Engineer: The target is odorant-binding protein 20 from Ditrysia, possibly just one domain of it. Its sequence is MGQDFIEICQIFFLDQVGHINEGIFVENHNVMCYIACIYKLTQAVKNNKLNLDLLIKQIDILYPTDMKEEVKKSVYACIHVQDNYDDMCEAIFYTTKCFYEFDPTYFIFA
The starting design, a 65-residue minibinder, is MMSPEEERERRRKKIEGFLALVIRAYNALEKKIREAGSASRRDITMLNILKFMIDILKEQLEELN

Here is the predicted structure of the unmutated complex.
């Protein structure tokens, strides 16, 4: 039985998750699961993995036209990183870190 | 042991709490933009993402009624 994704999104590490847009990825499993929960909330997760088609769809909806293609490049380059991990929170965490490292200028995380 | 009704209320409270945090983040960013007199494309995109999250959380609360 899986955990409720709402409980996973609890923000009890605000100082540990408040600087992700600045490239600070704290390697704490609760932080990793927080990131995963945000993606689940924004409907980008399928079968416990980031879903390429859902991510592309969200980028098309949410990003300005001039940013869409650059953000998509990071997704295409990094989506495979999650395949190296059995744990969903770790898989999504390191994939997200790859998105940032690929192009910090275009990385946005809520 | 928690009844189905008690579990629904616990879930509602958690969603309401998270919704309040997202709304505060949205309002703070909107205020920052208003005081600066302009919005970067990153700020606009962040507002869009926060609004999307707000809409989803409101839908989840409606499903619990």
What is the site like?

Analyst: It spans helices and loops, with nonpolar target residues such as Leu41, Leu62 and Ile108 and acidic ones such as Asp66. The structures and every effect on binding are computed predictions, not measurements.

Engineer: The first round changes the binder's lysine 13 to isoleucine and lysine 14 to leucine, in its first helix. Lys13 has no steady contact, while Lys14 rests on the target's Ile6 and Glu7. What happens?

Analyst: Predicted binding is stronger, making this the best design so far. Leu14 meets the target's Phe5, Ile6 and Cys9, while Ile13 makes no lasting contact. Leucine plausibly suits that greasy patch, but the mutations aren't tested separately.

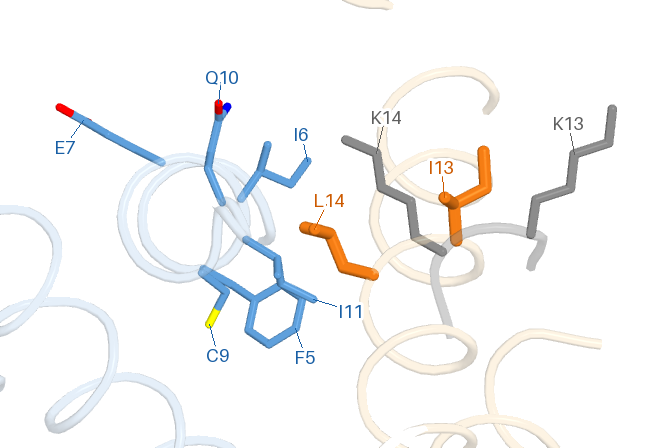
Lysine 13 to isoleucine and lysine 14 to leucine near target Phe5, Ile6 and Cys9, with old side chains gray, new ones orange and target residues blue. In every panel, a dashed line is a polar contact in that particular model; the text follows the consensus of the predictions, so the two can differ.

Engineer: Building on that, what about methionine 53 to leucine, in the second helix? Met53 touches the target's Ile38, Thr42 and Ala110.

Analyst: Binding is predicted to be weaker. Leu53 trades those partners for the target's Leu41. Methionine's longer, flexible chain may fit better.

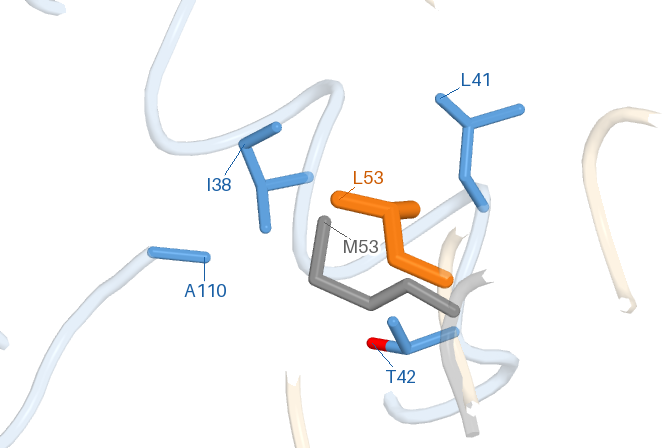
Methionine 53 to leucine, with target Ile38, Leu41, Thr42 and Ala110.

Engineer: And isoleucine 49 to tyrosine? Ile49 sits against the target's Leu62, Tyr63 and Ile108.

Analyst: That gives weaker predicted binding. Tyr49 leaves them for the target's Ala110, suggesting the ring fits that nonpolar cluster poorly.

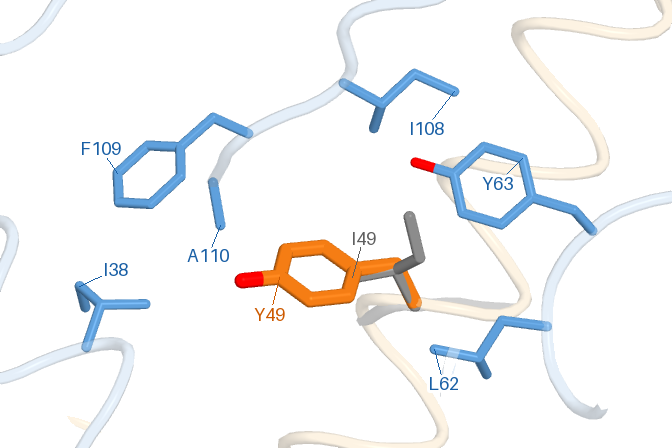
Isoleucine 49 to tyrosine, with target Leu62, Tyr63, Ile108 and Ala110.

Engineer: Phe52 lies on the target's Gln58 and Leu62. How does phenylalanine 52 to tyrosine fare?

Analyst: Predicted binding is about the same, so Phe52 stays. Tyrosine keeps both partners and hydrogen-bonds to Gln58, perhaps only repaying the cost of taking its hydroxyl out of water.

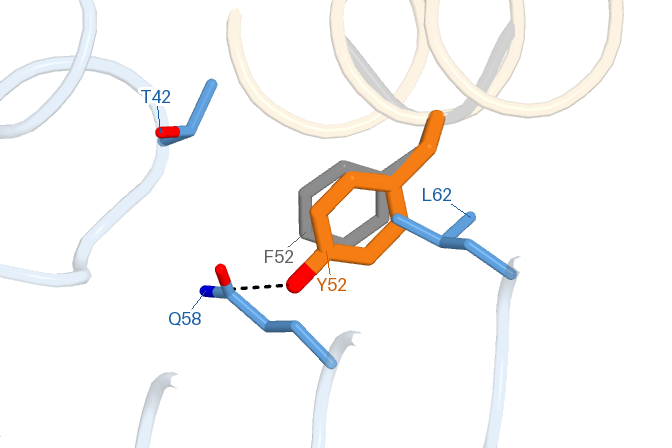
Phenylalanine 52 to tyrosine, with target Gln58 and Leu62.

Engineer: What of threonine 45 to serine? Thr45 touches the target's Tyr63, Pro64 and Ile108.

Analyst: Modelled binding is weaker. Ser45 retains only Tyr63. A hydroxyl without threonine's methyl may suit these largely nonpolar surroundings poorly.

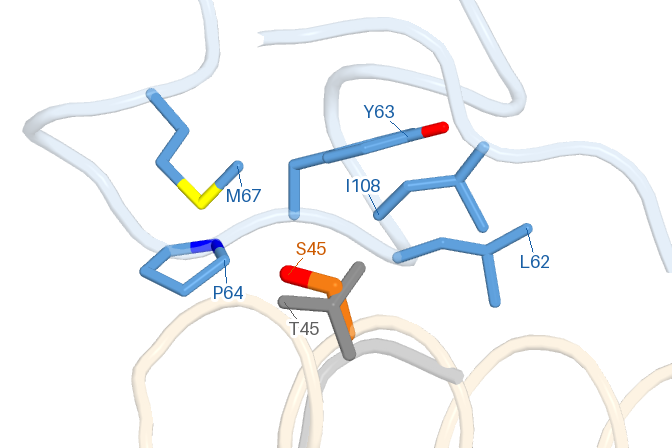
Threonine 45 to serine, with target Tyr63, Pro64 and Ile108.

Engineer: Leu57 leans on the target's Leu41. Does leucine 57 to isoleucine matter?

Analyst: Yes, predicted binding is weaker. Ile57 still reaches Leu41, so that contact doesn't explain it. The binder's first helix loses contacts with the target's Phe5 and Ile6, so the different branching might shift the fit.

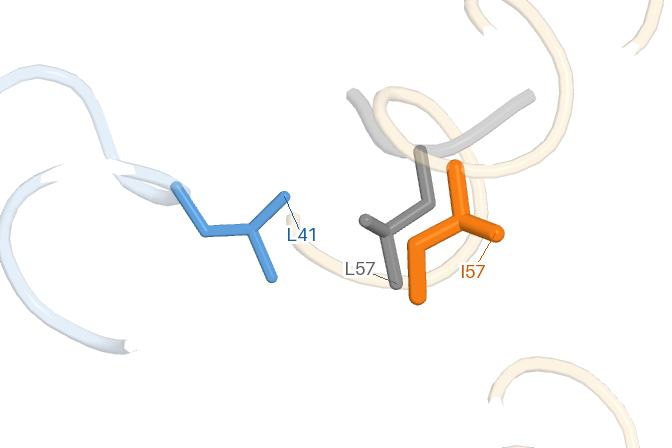
Leucine 57 to isoleucine, with target Leu41.

Engineer: In the first helix, Arg11 lies against the target's Phe5. What about arginine 11 to glutamine?

Analyst: The prediction is weaker binding. Gln11 meets the target's Ile6 instead, and the binder's Leu14 and Ile15 also lose Phe5. Arginine's longer chain may cover that ring better.

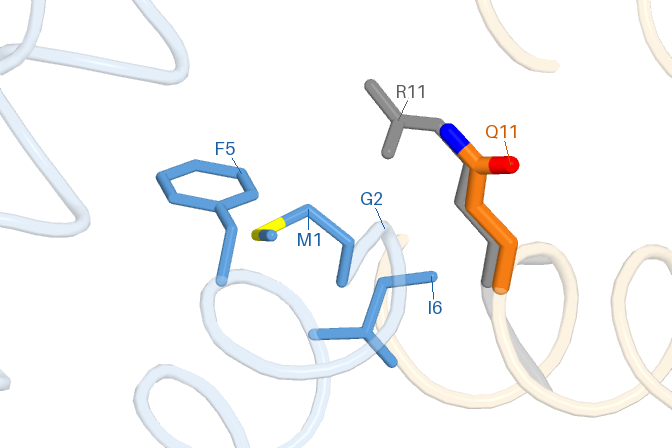
Arginine 11 to glutamine, with target Phe5 and Ile6.

Engineer: And phenylalanine 52 to alanine, removing the ring that rests on the target's Gln58 and Leu62?

Analyst: Predicted binding comes out weaker. Ala52 only grazes Leu62, so this position probably needs bulk.

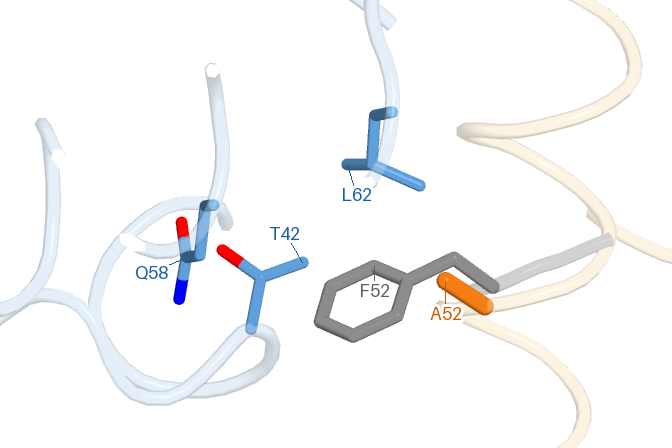
Phenylalanine 52 to alanine, with target Gln58 and Leu62.

Engineer: Arg42 hydrogen-bonds to the target's Asn21 and Phe107 backbone, and touches its Ile108. What does arginine 42 to methionine do?

Analyst: Predicted binding hardly changes, and Arg42 stays. Met42 keeps Ile108 without the hydrogen bonds, suggesting they contribute little overall.

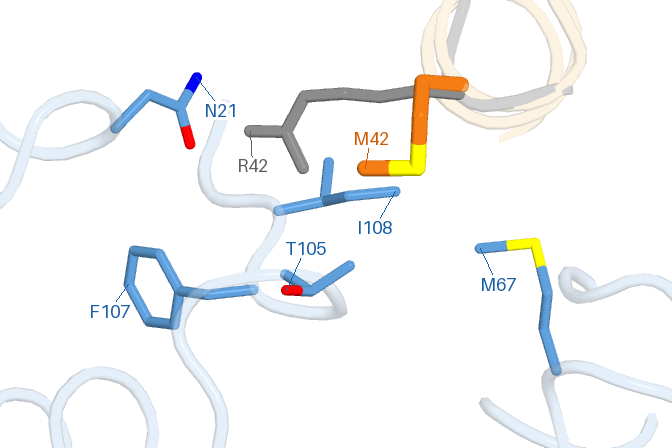
Arginine 42 to methionine, with target Asn21, Phe107 and Ile108.

Engineer: This round pairs arginine 41 to glutamate with isoleucine 56 to threonine. Arg41 forms a salt bridge with the target's Asp66, and Ile56 touches its Thr42 and Gln43. What results?

Analyst: Predicted binding holds about level, and neither is kept. Glu41 meets the target's Pro64 and Met67 but puts negative charge near Asp66, while Thr56 retains Gln43. The salt bridge may be dispensable, though the effects could cancel.

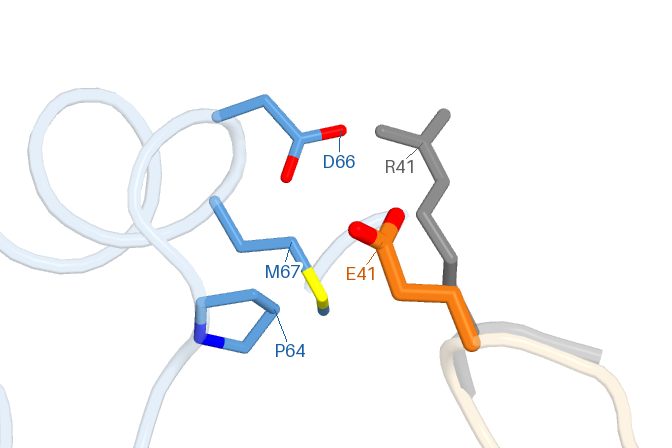
Arginine 41 to glutamate, with target Pro64, Asp66 and Met67.

Engineer: What about glutamate 7 to phenylalanine with arginine 42 to valine? The binder's Glu7 touches the target's Ile6, and Arg42 engages its Asn21, Phe107 and Ile108.

Analyst: Together they give weaker predicted binding. Phe7 touches the target's Gly2 and Ile6, and Val42 keeps only Ile108. Valine may be too short or too poor a helix former, but either mutation could be responsible.

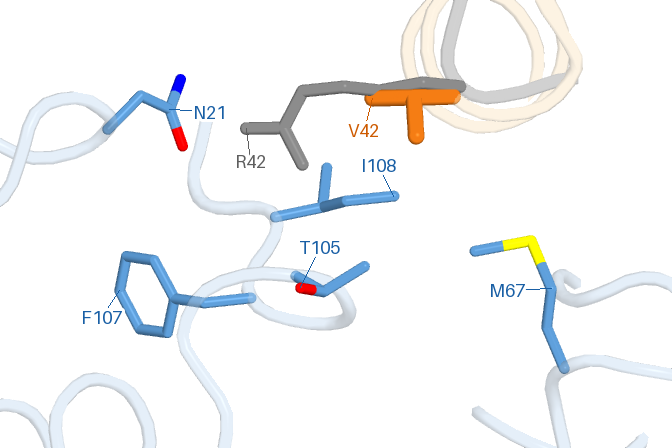
Arginine 42 to valine, with target Asn21, Phe107 and Ile108.

Engineer: How about threonine 45 to alanine, where Thr45 meets the target's Tyr63, Pro64 and Ile108?

Analyst: Predicted binding is stronger, and this becomes the best design so far. Like serine, alanine keeps only Tyr63, so the difference may lie in shedding the hydroxyl and favoring the helix. The binder's Ile44 now reaches the target's Pro64, and its Asn48 hydrogen-bonds to the target's Leu62 backbone, though some first-helix contacts fade.

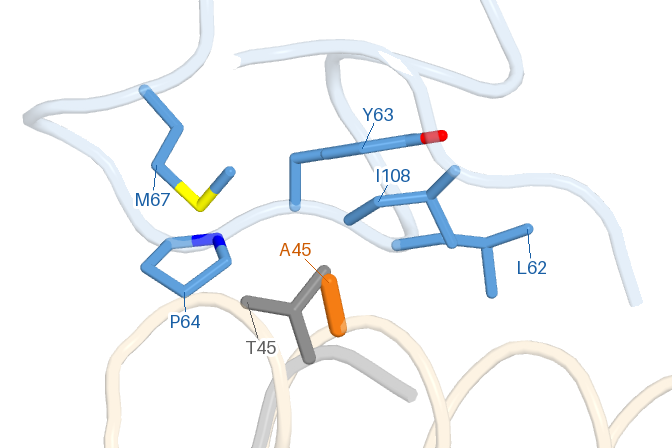
Threonine 45 to alanine, with target Leu62, Tyr63 and Pro64.

Engineer: With Ala45 in place, what of isoleucine 49 to valine plus phenylalanine 52 to methionine? Ile49 touches the target's Leu62 and Tyr63, and Phe52 its Thr42 and Leu62.

Analyst: Binding is predicted to be much weaker. Val49 loses both partners and meets the target's Ala110, while Met52 keeps the ring's partners. Shrinking both side chains may loosen the core, but their shares can't be separated.

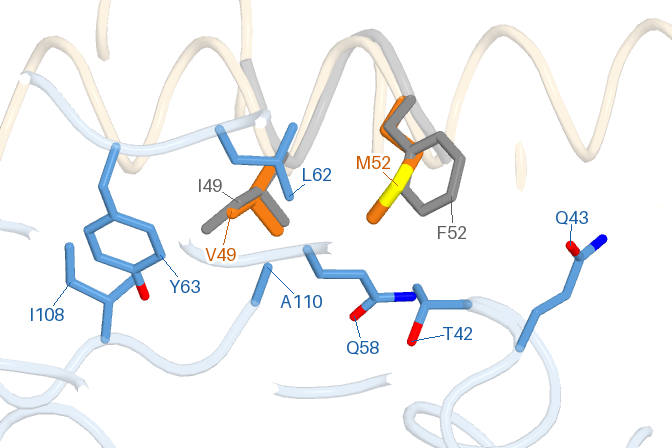
Isoleucine 49 to valine and phenylalanine 52 to methionine, with target Thr42, Leu62, Tyr63 and Ala110.

Engineer: Phe18 rests on the target's Ile38 and Leu41. What follows from phenylalanine 18 to threonine?

Analyst: Predicted binding is roughly unchanged, so Phe18 remains. Thr18 touches the target's Ile8 instead. The contacts don't explain why losing the ring costs so little.

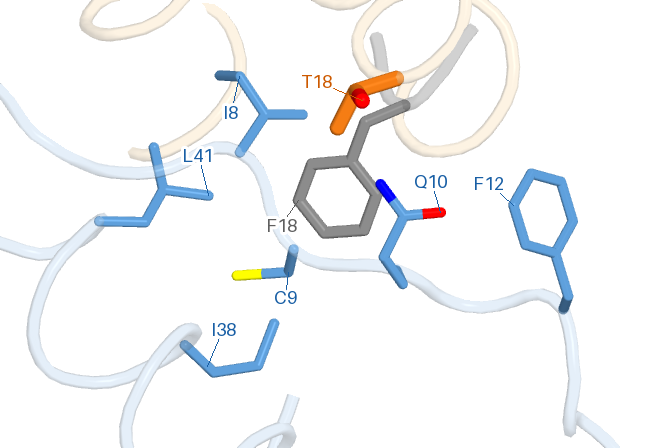
Phenylalanine 18 to threonine, with target Ile8, Ile38 and Leu41.

Engineer: And leucine 14 to tyrosine? The binder's Leu14 now touches the target's Ile6 and Gln10, with a backbone hydrogen bond to the latter.

Analyst: Modelled binding is much the same, and leucine stays. Tyr14 preserves those interactions, so there seems to be room for a ring but no advantage.

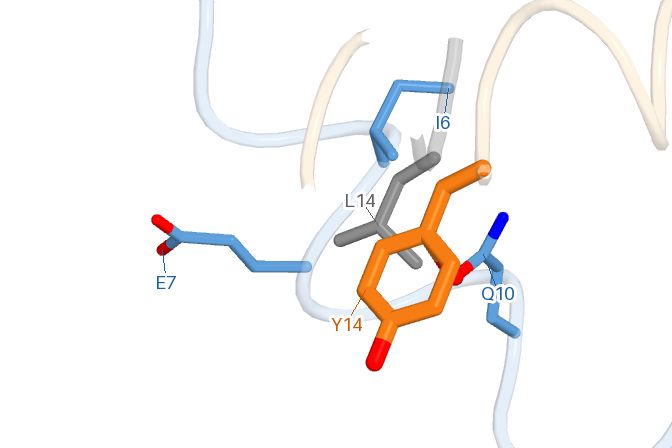
Leucine 14 to tyrosine, with target Ile6 and Gln10.

Engineer: Leu50 just brushes the target's Ala110. What about leucine 50 to histidine?

Analyst: There is little predicted difference in binding, and it isn't kept. His50 also skims Ala110, so the position is probably peripheral.

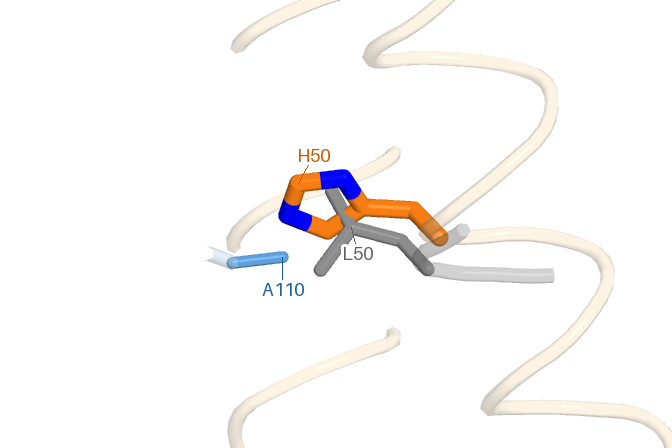
Leucine 50 to histidine, with target Ala110.

Engineer: Arg41 now touches the target's Pro64, Asp66 and Met67, with a salt bridge to Asp66. How does arginine 41 to serine do?

Analyst: Predicted binding is stronger, so it is kept. Ser41 holds Pro64 and Met67 and hydrogen-bonds to Asp66. A short polar group may satisfy that acid without the cost of immobilizing a long side chain.

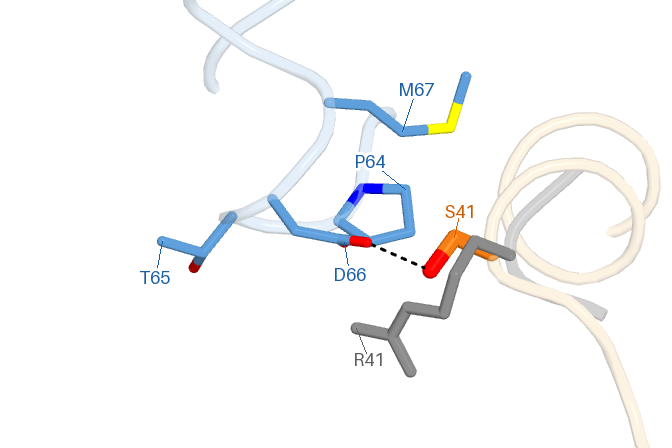
Arginine 41 to serine, with target Pro64, Asp66 and Met67.

Engineer: Which design is best overall?

Analyst: The one combining lysine 13 to isoleucine, lysine 14 to leucine, arginine 41 to serine and threonine 45 to alanine. Its predicted binding is far stronger than the starting design's, with a confidently modelled interface. Its sequence is MMSPEEERERRRILIEGFLALVIRAYNALEKKIREAGSASSRDIAMLNILKFMIDILKEQLEELN

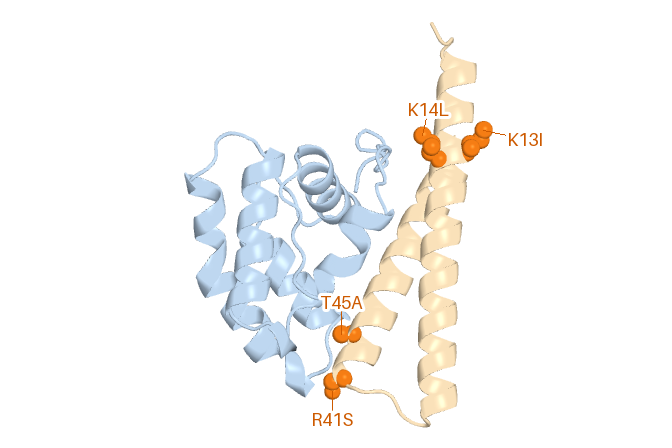
The whole final complex, with the target pale blue, the binder pale orange and side chains that differ from the start as orange spheres.

Engineer: So what does this target want from a binder?

Analyst: The predictions favor a largely nonpolar face on the binder's second helix: Ile49 against the target's Leu62 and Tyr63, an aromatic ring at 52 over Leu62, and Met53 and Leu57 by the target's Leu41. Near the target's Tyr63 to Met67, they favor small residues, alanine at binder position 45 and serine at 41. Position 42 accepts arginine or methionine against the target's Ile108.

On the first helix, they favor arginine over glutamine at 11, and Ile13 with leucine or tyrosine at 14, while positions 18 and 50 look tolerant. They disfavor serine at 45, tyrosine at 49, alanine at 52, shrinking 49 and 52 together, and even the conservative swaps to leucine at 53 or isoleucine at 57.